Scientist: The target is FAD assembly factor SdhE, from unclassified Gammaproteobacteria.

Target sequence: MTGKPNSRQLSKNRLYWRCRRGMLELDYLLQNYLHKHYESFTPADMMAFEKLLDTPDALLLEYLMGRSTSVDPVIRDVIQKVRAAITH

Starting minibinder: MNIEVRPDSIDFEVLGKRYRLQTNKDGFGRIAVVYSPNTYEPIIGSDFEMEEDMSAEEIVRRALEDVKEARSAPVDIAALAAALKGIKAAQ

The predicted pose of the binder on its target:
């Protein structure tokens, strides 16, 4: 039947791969957000999440733990969304 | 060169720095810097798609583009490719 994922599934699979940072808490936070929201991503949401994924792990962890705040409003907004996705 | 084979990844050393070529079943690869067996950090921008027609050597050469020490020291590509073939055969 199908032997290869379509381009949408390949894009989703690549994002899941990029969420795997080798730290349990980061992996959970990033994958949870992607799982819950990928289907509703606007192009702006996609760009913001990709920018977040380009953040080094030490800094990303500090943002997600609430230990510091990025000067970049795009990063600040998506951090809040990632954190909000934990609840409920 | 000391190569440590894992179920989906290969650790190796270039000029005293340890790296991990990581793969998954969805056909993606990347390079991480290794700090300890359980602690690594993916190199930003190093992820790539392993096309179905890429040889193990081609995959290793692509991965090494993100290992800056490989630009100034010889790397045993055949050994890394052999290790990678072993992982793919076990999957």
């Amino acid at each position: 039947m199908t032997g290869k994922p379509n381009s949408r599934q390949l894009s989703k699979n690549r994002l899941y791969w990029r969420c795997r940072r080798g730290m349990l808490e980061l992996d959970y936070l990033l994958q949870n957000y992607l799982h819950k929201h990928y289907e509703s991503f606007t192009p702006a949401d996609m760009m913001a999440f990709e920018k977040l994924l380009d953040t080094p792990d030490a800094l990303l962890l500090e943002y997600l733990m609430g230990r510091s705040t990025s000067v970049d409003p795009v990063i600040r907004d998506v951090i809040q969304k990632v954190r909000a996705a934990i609840t409920h | 060169m000391n190569i440590e084979v894992r179920p989906d990844s290969i650790d190796f050393e270039v000029l005293g720095k340890r790296y991990r070529l990581q793969t998954n079943k969805d056909g993606f690869g990347r390079i991480a810097v290794v700090y300890s067996p359980n602690t690594y950090e993916p190199i930003i921008g190093s992820d790539f798609e392993m096309e179905e027609d890429m040889s193990a050597e081609e995959i290793v050469r692509r991965a090494l583009e993100d290992v800056k020490e490989a630009r100034s020291a010889p790397v045993d590509i055949a050994a890394l490719a052999a290790a990678l073939k072993g992982i793919k055969a076990a999957q």

All structures and outcomes here are computed predictions, with no binding measured.

The first variant changes the binder's Phe28 to Arg, Tyr40 to Trp, Asp47 to Glu and Glu49 to Asp. Phe28 lies against target Leu10, Asn13, Arg14 and Trp17, Tyr40 against target Arg21 and Gly22, and Asp47 against Trp17, while Glu49 has no steady partner. True or false: these substitutions are predicted to favor binding.

Colleague: False; they should strongly disfavor it, and no reliable complex emerges. Arginine at 28 may suit that partly greasy, positively charged patch poorly, though any of the substitutions could contribute.

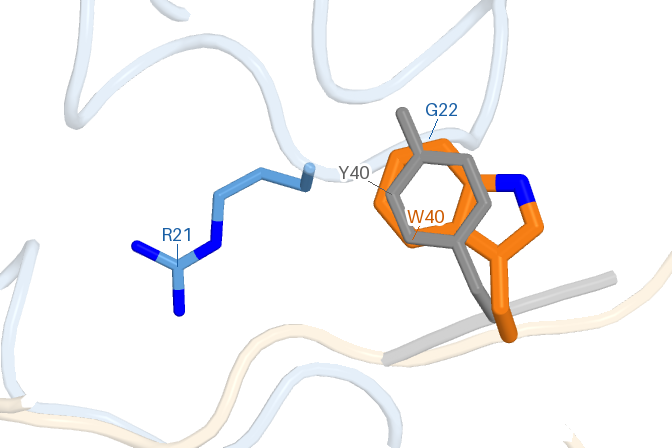
Tyr40 to Trp, overlaid on the earlier pose by target Arg21 and Gly22, with the old side chain gray, the new orange and target residues blue. Here and below, any dashes link polar atoms that lie close in one sampled model; the text counts only contacts that most of the models share.

Scientist: Would you expect Phe28 to Tyr, Tyr40 to Glu and Asp47 to Asn, at those same contact positions, to help engagement?

Colleague: No, they should hinder it greatly, leaving the binder's placement uncertain. Position 28 gains only a hydroxyl, but 40 loses its ring and 47 its charge, so the cause is unresolved.

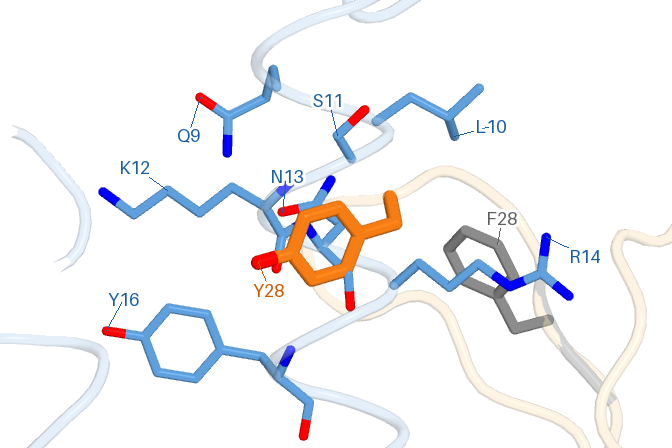
Phe28 to Tyr, overlaid on the earlier pose near target Leu10, Asn13 and Arg14.

Scientist: Next are Gln22 to Phe, Thr23 to Ser, Phe28 to Asn and Arg30 to His. All these strand positions meet target Trp17, Thr23 only faintly, and Arg30 hydrogen-bonds to the backbone of target Trp17 and Arg20. Is predicted binding lost?

Colleague: Yes, it declines sharply, with no dependable pose. Asparagine offers little nonpolar surface, and histidine may be too short to reach that backbone.

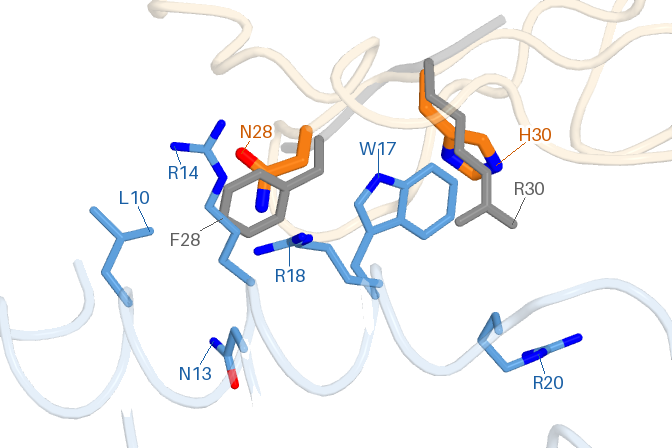
Phe28 to Asn and Arg30 to His, overlaid on the earlier pose around target Arg14, Trp17 and Arg20.

Scientist: Would a variant with Phe28 to Tyr, Tyr40 to Ile, Phe48 to Thr and Glu52 to Val outcompete the incumbent, still our starting design? In the loop, Phe48 has no regular contact and Glu52 grazes target Lys4.

Colleague: No, it is predicted to lose badly, without settling on the target. Burying a hydroxyl at 28 could be costly, but Tyr40 has again changed alongside it.

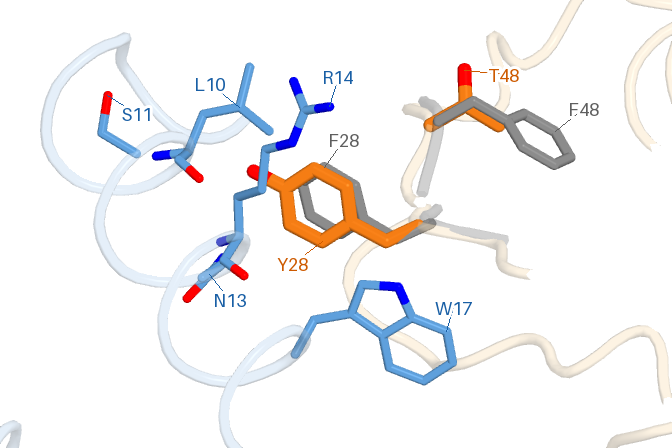
Phe28 to Tyr and Phe48 to Thr, overlaid on the earlier pose near target Leu10, Arg14 and Trp17.

Scientist: Consider Thr39 to Ile and Glu41 to Ser, on one strand. Thr39 makes no lasting contact, and Glu41 rests against target Asp57. True or false: the pair is predicted to favor binding.

Colleague: True, and it becomes the incumbent. Ser41 hydrogen-bonds to target Asp57, and Ile39 brushes target Gly22. Replacing repulsion between carboxylates with a hydroxyl donor is a likely explanation, although neither substitution is tested alone.

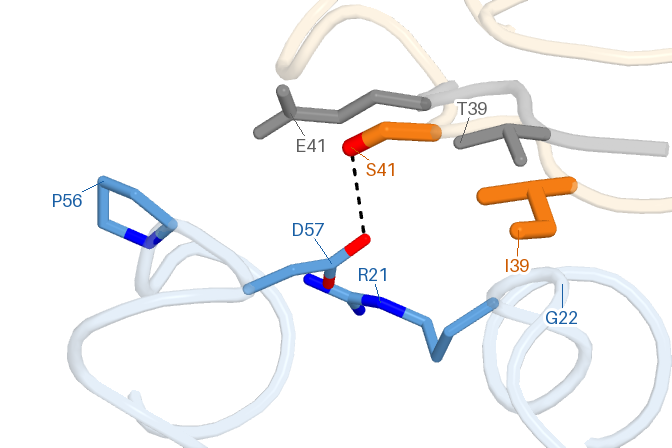
Glu41 to Ser and Thr39 to Ile, with target Gly22 and Asp57.

Scientist: Would you expect Arg30 to Ile, Ile39 to Asn and Ile44 to Asn to help? Arg30 bonds to the target backbone but also lies near positive Arg20 there. Ile39 skims target Gly22, and the loop's Ile44 leans on target Asp54.

Colleague: No, they should hinder engagement severely, and the pose becomes unreliable. An isoleucine side chain cannot donate hydrogen bonds, which may outweigh any relief from charge repulsion. The asparagines also remove nonpolar surface.

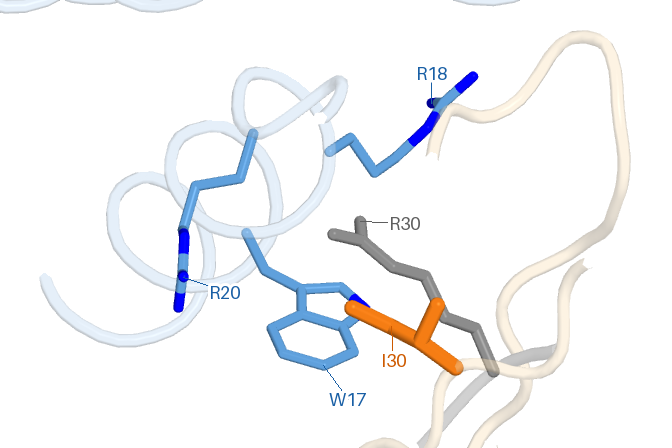
Arg30 to Ile, overlaid on the earlier pose by target Trp17, Arg18 and Arg20.

Scientist: Take Thr23 to Val and Arg30 to Thr, both beside target Trp17, with Tyr40 to His by target Arg21 and Gly22. Is binding lost in the prediction?

Colleague: Yes, it falls steeply, with no trustworthy arrangement. Threonine can donate a hydrogen bond but probably lacks the reach, in keeping with the other short replacements at 30.

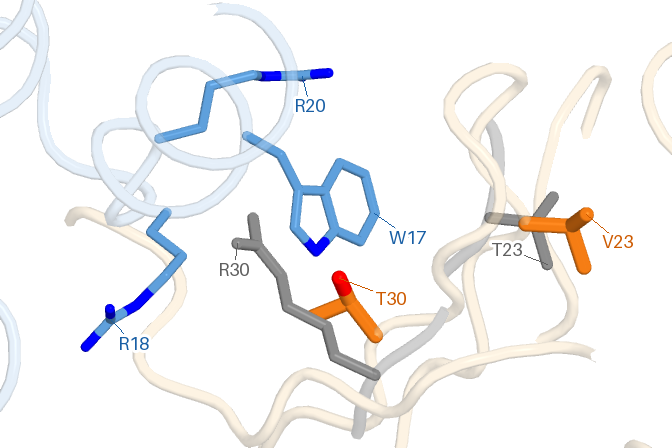
Arg30 to Thr and Thr23 to Val, overlaid on the earlier pose near target Trp17 and Arg20.

Scientist: Now Asn24 to Ser, Gly29 to Ala, Pro74 to Lys and Lys88 to Leu. Asn24 rests on target Trp17, Gly29 just reaches it, and the others have no stable target contact. Would this variant outcompete the incumbent?

Colleague: Yes, it is predicted to, and all four carry forward. The substituted positions keep much the same contacts. Elsewhere, binder Asp26 gains a hydrogen bond to target Asn13, which Phe28 stops touching. Binder Asp47 forms a salt bridge with target Arg14 and trades a hydrogen bond to Trp17 for packing. The binder may be seated better, though no single substitution can be credited.

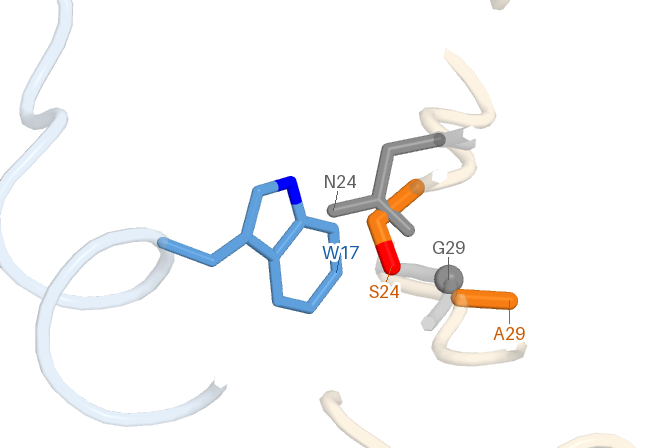
Asn24 to Ser and Gly29 to Ala, with target Trp17.

Scientist: Then come Ser24 to Asp, Phe28 to Asp, Tyr40 to Glu and Ile44 to Pro. The old residues touch target Trp17, Arg14 and Trp17, Arg21 and Gly22, and Asp54, respectively. True or false: binding should benefit.

Colleague: False; it should suffer heavily, with no convincing complex. Although the site is rich in arginine, added carboxylates apparently cannot make up for the lost packing, and proline may distort the loop.

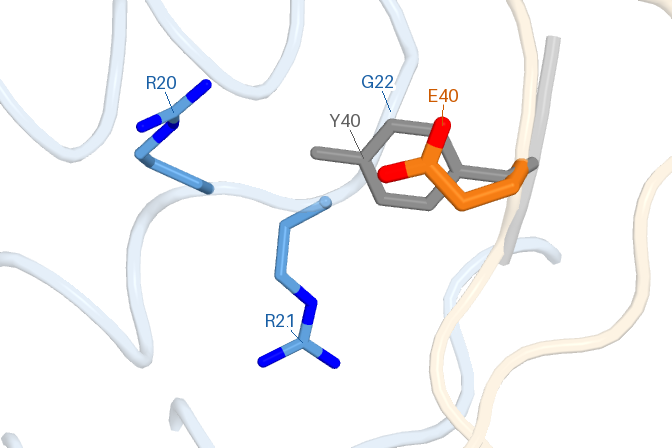
Tyr40 to Glu, overlaid on the earlier pose by target Arg20, Arg21 and Gly22.

Scientist: Would you expect help from Asp26 to Met, Phe28 to Trp, Tyr40 to Gln and Asp47 to Trp? The aspartates bond to target Asn13 and Arg14, respectively, and the rings sit as before.

Colleague: No, engagement should be much poorer, and the placement is uncertain. The new side chains cannot reproduce the aspartates' bonds, and the tryptophans may crowd the target helix.

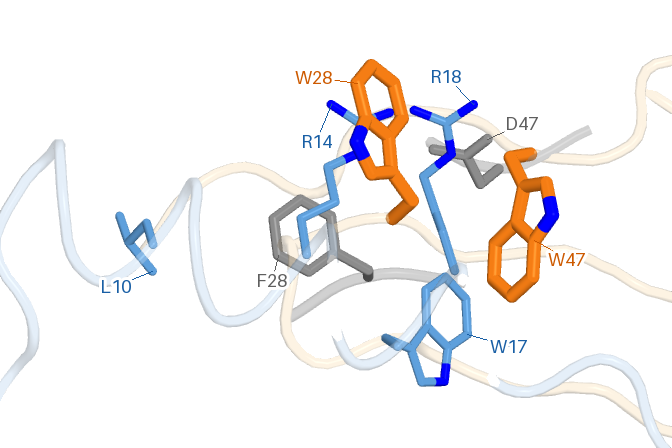
Asp47 to Trp and Phe28 to Trp, overlaid on the earlier pose near target Leu10, Arg14 and Trp17.

Scientist: Next, Asp26 to Glu, Val34 to Pro and Ile77 to Val. Only Asp26 has a steady partner, its hydrogen bond being to target Asn13. Is predicted binding lost?

Colleague: No, it's gained, and this is the new incumbent. Glu26 touches Asn13 without the hydrogen bond. Binder Gln22, Phe28 and Tyr35 pick up packing on target Trp17, Asn13 and Met23, respectively. Meanwhile Tyr40 loosens from target Arg21 and Gly22, and Asp47 from Trp17. Pro34 might reposition its neighbor Tyr35, but the contacts don't establish a cause.

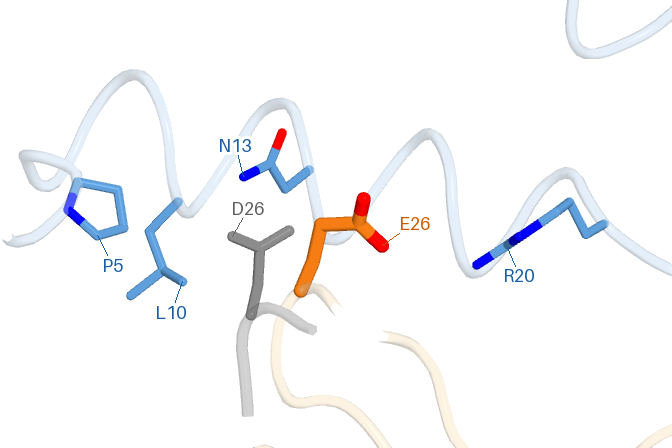
Asp26 to Glu, with target Leu10 and Asn13.

Scientist: What about Leu21 to Phe, Arg30 to Lys, Glu49 to Phe and Glu52 to Pro? Leu21 has no steady target contact, Arg30 holds the target backbone, Glu49 now lies on target Leu10, and Glu52 forms a salt bridge with target Lys4. Would this outcompete the incumbent?

Colleague: Yes, the prediction puts it ahead, so these stay. Lys30 keeps the hydrogen bonds to the backbone of target Trp17 and Arg20, probably because it too is a long donor. Phe49 offers Leu10 a nonpolar partner, which may contribute, and binder Ala29 gains a backbone hydrogen bond to Trp17. Phe21 and Pro52 make no steady contact, so the Lys4 bridge seems dispensable.

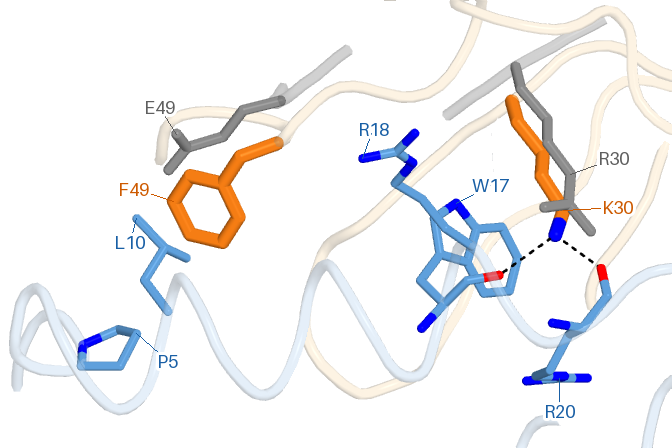
Arg30 to Lys and Glu49 to Phe, with target Leu10, Trp17 and Arg20.

Scientist: Consider Thr23 to Val, Lys30 to Arg, Ser41 to Glu and Ile44 to Pro. Thr23 grazes target Trp17, Lys30 bonds to the target backbone, Ser41 bonds to target Asp57, and Ile44 lies on target Asp54. True or false: the model favors this for binding.

Colleague: False; it is strongly disfavored, although a pose persists. Val23 and Arg30 keep their predecessors' contacts, but Ala29 loses its bond to Trp17, and Pro44 scarcely reaches Asp54. Glu41 bonds to the backbone of Asp57 yet brings like charges together again. That repulsion and the thinner packing are plausible causes.

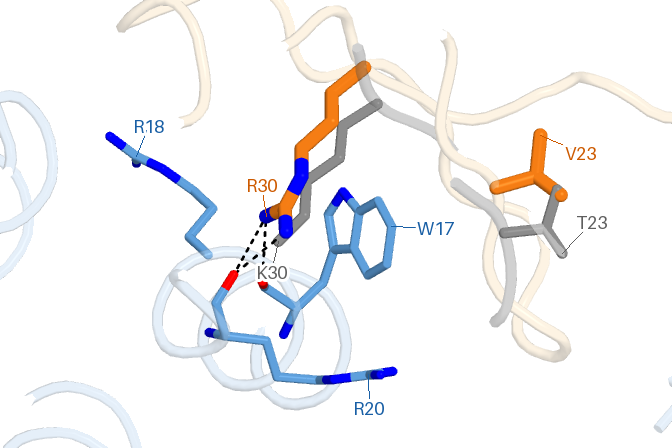
Lys30 to Arg and Thr23 to Val, with target Trp17, Arg18 and Arg20.

Scientist: Would you expect Ser24 to Lys, Tyr35 to Met, Ser41 to His and Phe49 to Leu to help? Their present target partners are Trp17, Met23 and Ala58, Asp57, and Leu10, respectively.

Colleague: No, they should hinder binding greatly, leaving no credible pose. Larger residues may not fit where the serines sit, and removing the rings could weaken nonpolar packing.

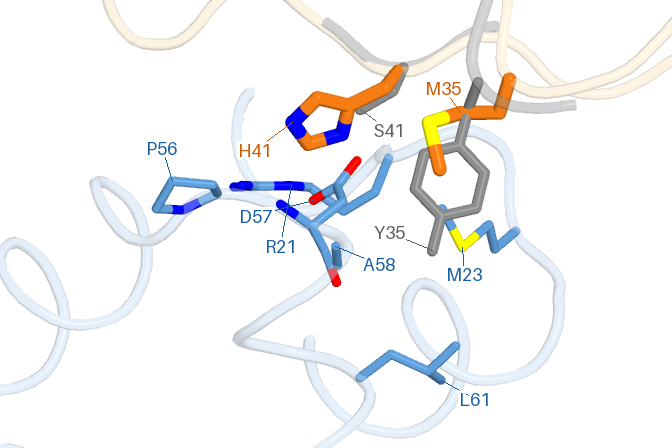
Ser41 to His and Tyr35 to Met, overlaid on the earlier pose near target Met23, Asp57 and Ala58.

Scientist: Now Glu26 to Tyr, Phe28 to Leu, Tyr40 to Leu and Glu51 to Asp. Phe28 still covers its patch on the target helix, while Glu26 only skims target Asn13, Tyr40 target Arg21 and Gly22, and Glu51 target Lys4. Is predicted binding lost?

Colleague: Yes, it drops a long way, and the docking is uncertain. Phe28 is the only substantial contact altered, which suggests that hydrophobicity alone may not suffice there.

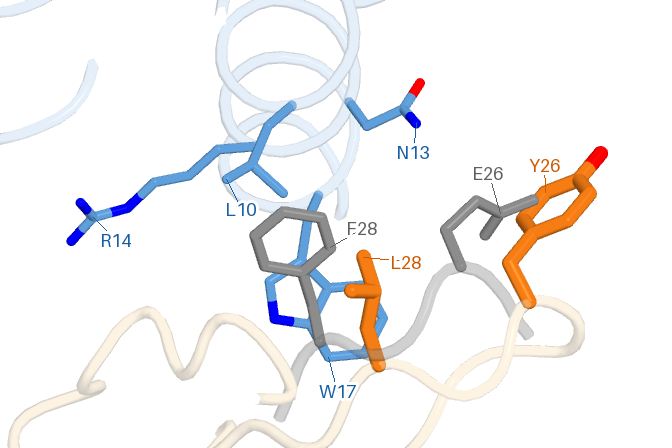
Phe28 to Leu and Glu26 to Tyr, overlaid on the earlier pose by target Leu10, Asn13 and Trp17.

Scientist: Would Gln22 to Leu with Phe28 to Val outcompete the incumbent? Both old residues rest on target Trp17.

Colleague: No, it is expected to lose by a wide margin, with no settled pose. Tyr40 is untouched here, which adds to the case for Phe28: valine probably cannot span from target Leu10 to Trp17. Leu22 may share the blame.

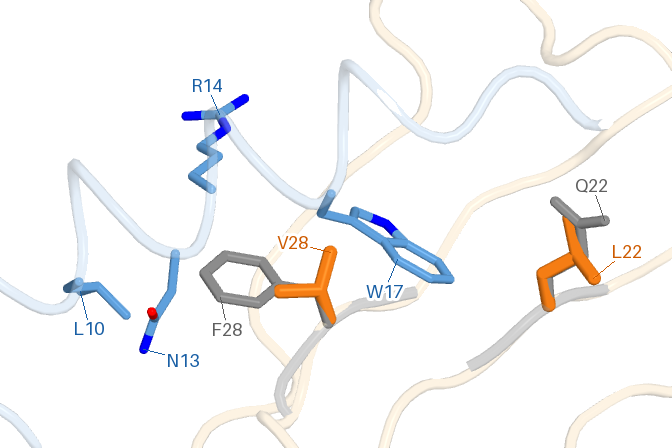
Phe28 to Val and Gln22 to Leu, overlaid on the earlier pose near target Leu10, Arg14 and Trp17.

Scientist: Take Phe28 to Glu, Ala29 to Glu, Tyr40 to Leu and Glu51 to Arg. Ala29, next to the Phe28 patch, makes its backbone bond to target Trp17, and Tyr40 and Glu51 touch the target lightly. True or false: these should favor binding.

Colleague: False; predicted binding is far weaker, with no reliable placement. Carboxylates beside the target's Trp17 and Leu10 would likely shed water at a cost while replacing little of the ring's packing.

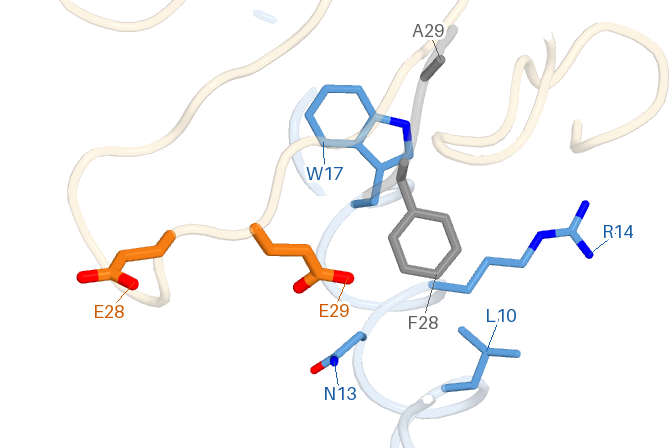
Phe28 to Glu and Ala29 to Glu, overlaid on the earlier pose by target Leu10, Arg14 and Trp17.

Scientist: Would you expect Asp47 to Gln and Glu51 to Asp to help? Asp47 holds target Arg14 by a salt bridge and a backbone hydrogen bond, and lies against target Arg18. Glu51 grazes target Lys4.

Colleague: No, they should hinder engagement markedly, and no dependable pose remains. Neutral glutamine cannot form the salt bridge, making it the likelier cause, though Asp51 isn't excluded.

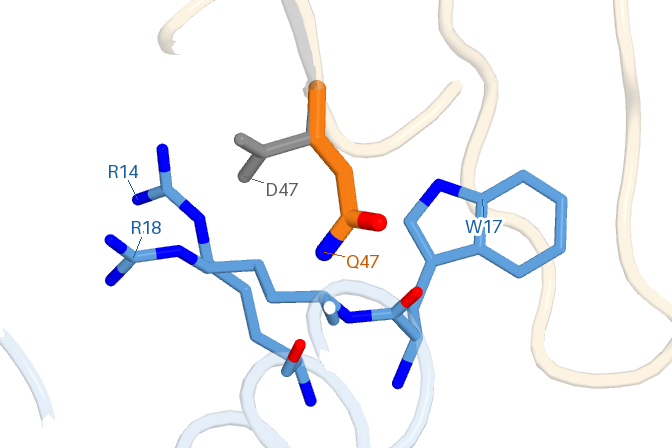
Asp47 to Gln, overlaid on the earlier pose near target Arg14, Trp17 and Arg18.

Scientist: Which design is best overall?

Colleague: The incumbent that introduced Phe21, Lys30, Phe49 and Pro52. Its modelled interface is confident, and it is predicted to bind far better than the start.

Final sequence: MNIEVRPDSIDFEVLGKRYRFQTSKEGFAKIAVPYSPNIYSPIIGSDFFMEPDMSAEEIVRRALEDVKEARSAKVDVAALAAALKGILAAQ

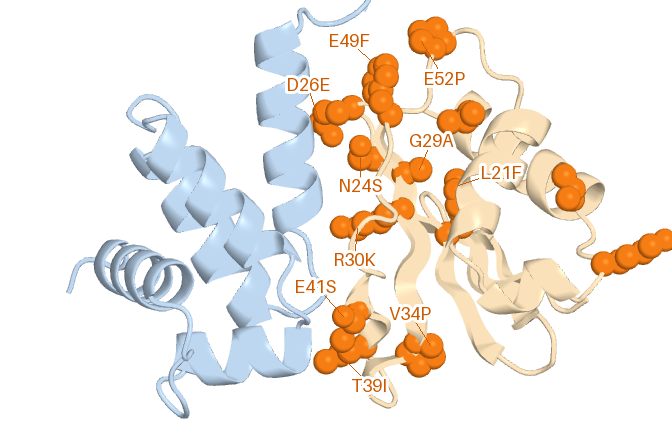
The final complex, with the target pale blue, the binder pale orange and side chains that differ from the start as orange spheres.

Scientist: What does this target want from a binder?

Colleague: The predictions favor a surface built around target Trp17. That means phenylalanine at binder position 28, spanning target Leu10 to Trp17, with Gln22, a small Ser24 and the backbone bond from Ala29 nearby. Position 30 suits a long donor, lysine or arginine, that reaches the target backbone. Aspartate at 47 pairs with target Arg14, and serine at 41 with target Asp57.

Around these, the favored design packs Phe49 on target Leu10, Tyr35 and Ile39 on target Met23, Pro42 on target Arg21, and Ile44 on target Asp54. The predictions argue against replacing Phe28 or Asp47, shortening position 30 much, putting an acid opposite target Asp57, or placing proline at 44. Because substitutions always come in groups, each of these preferences remains an inference.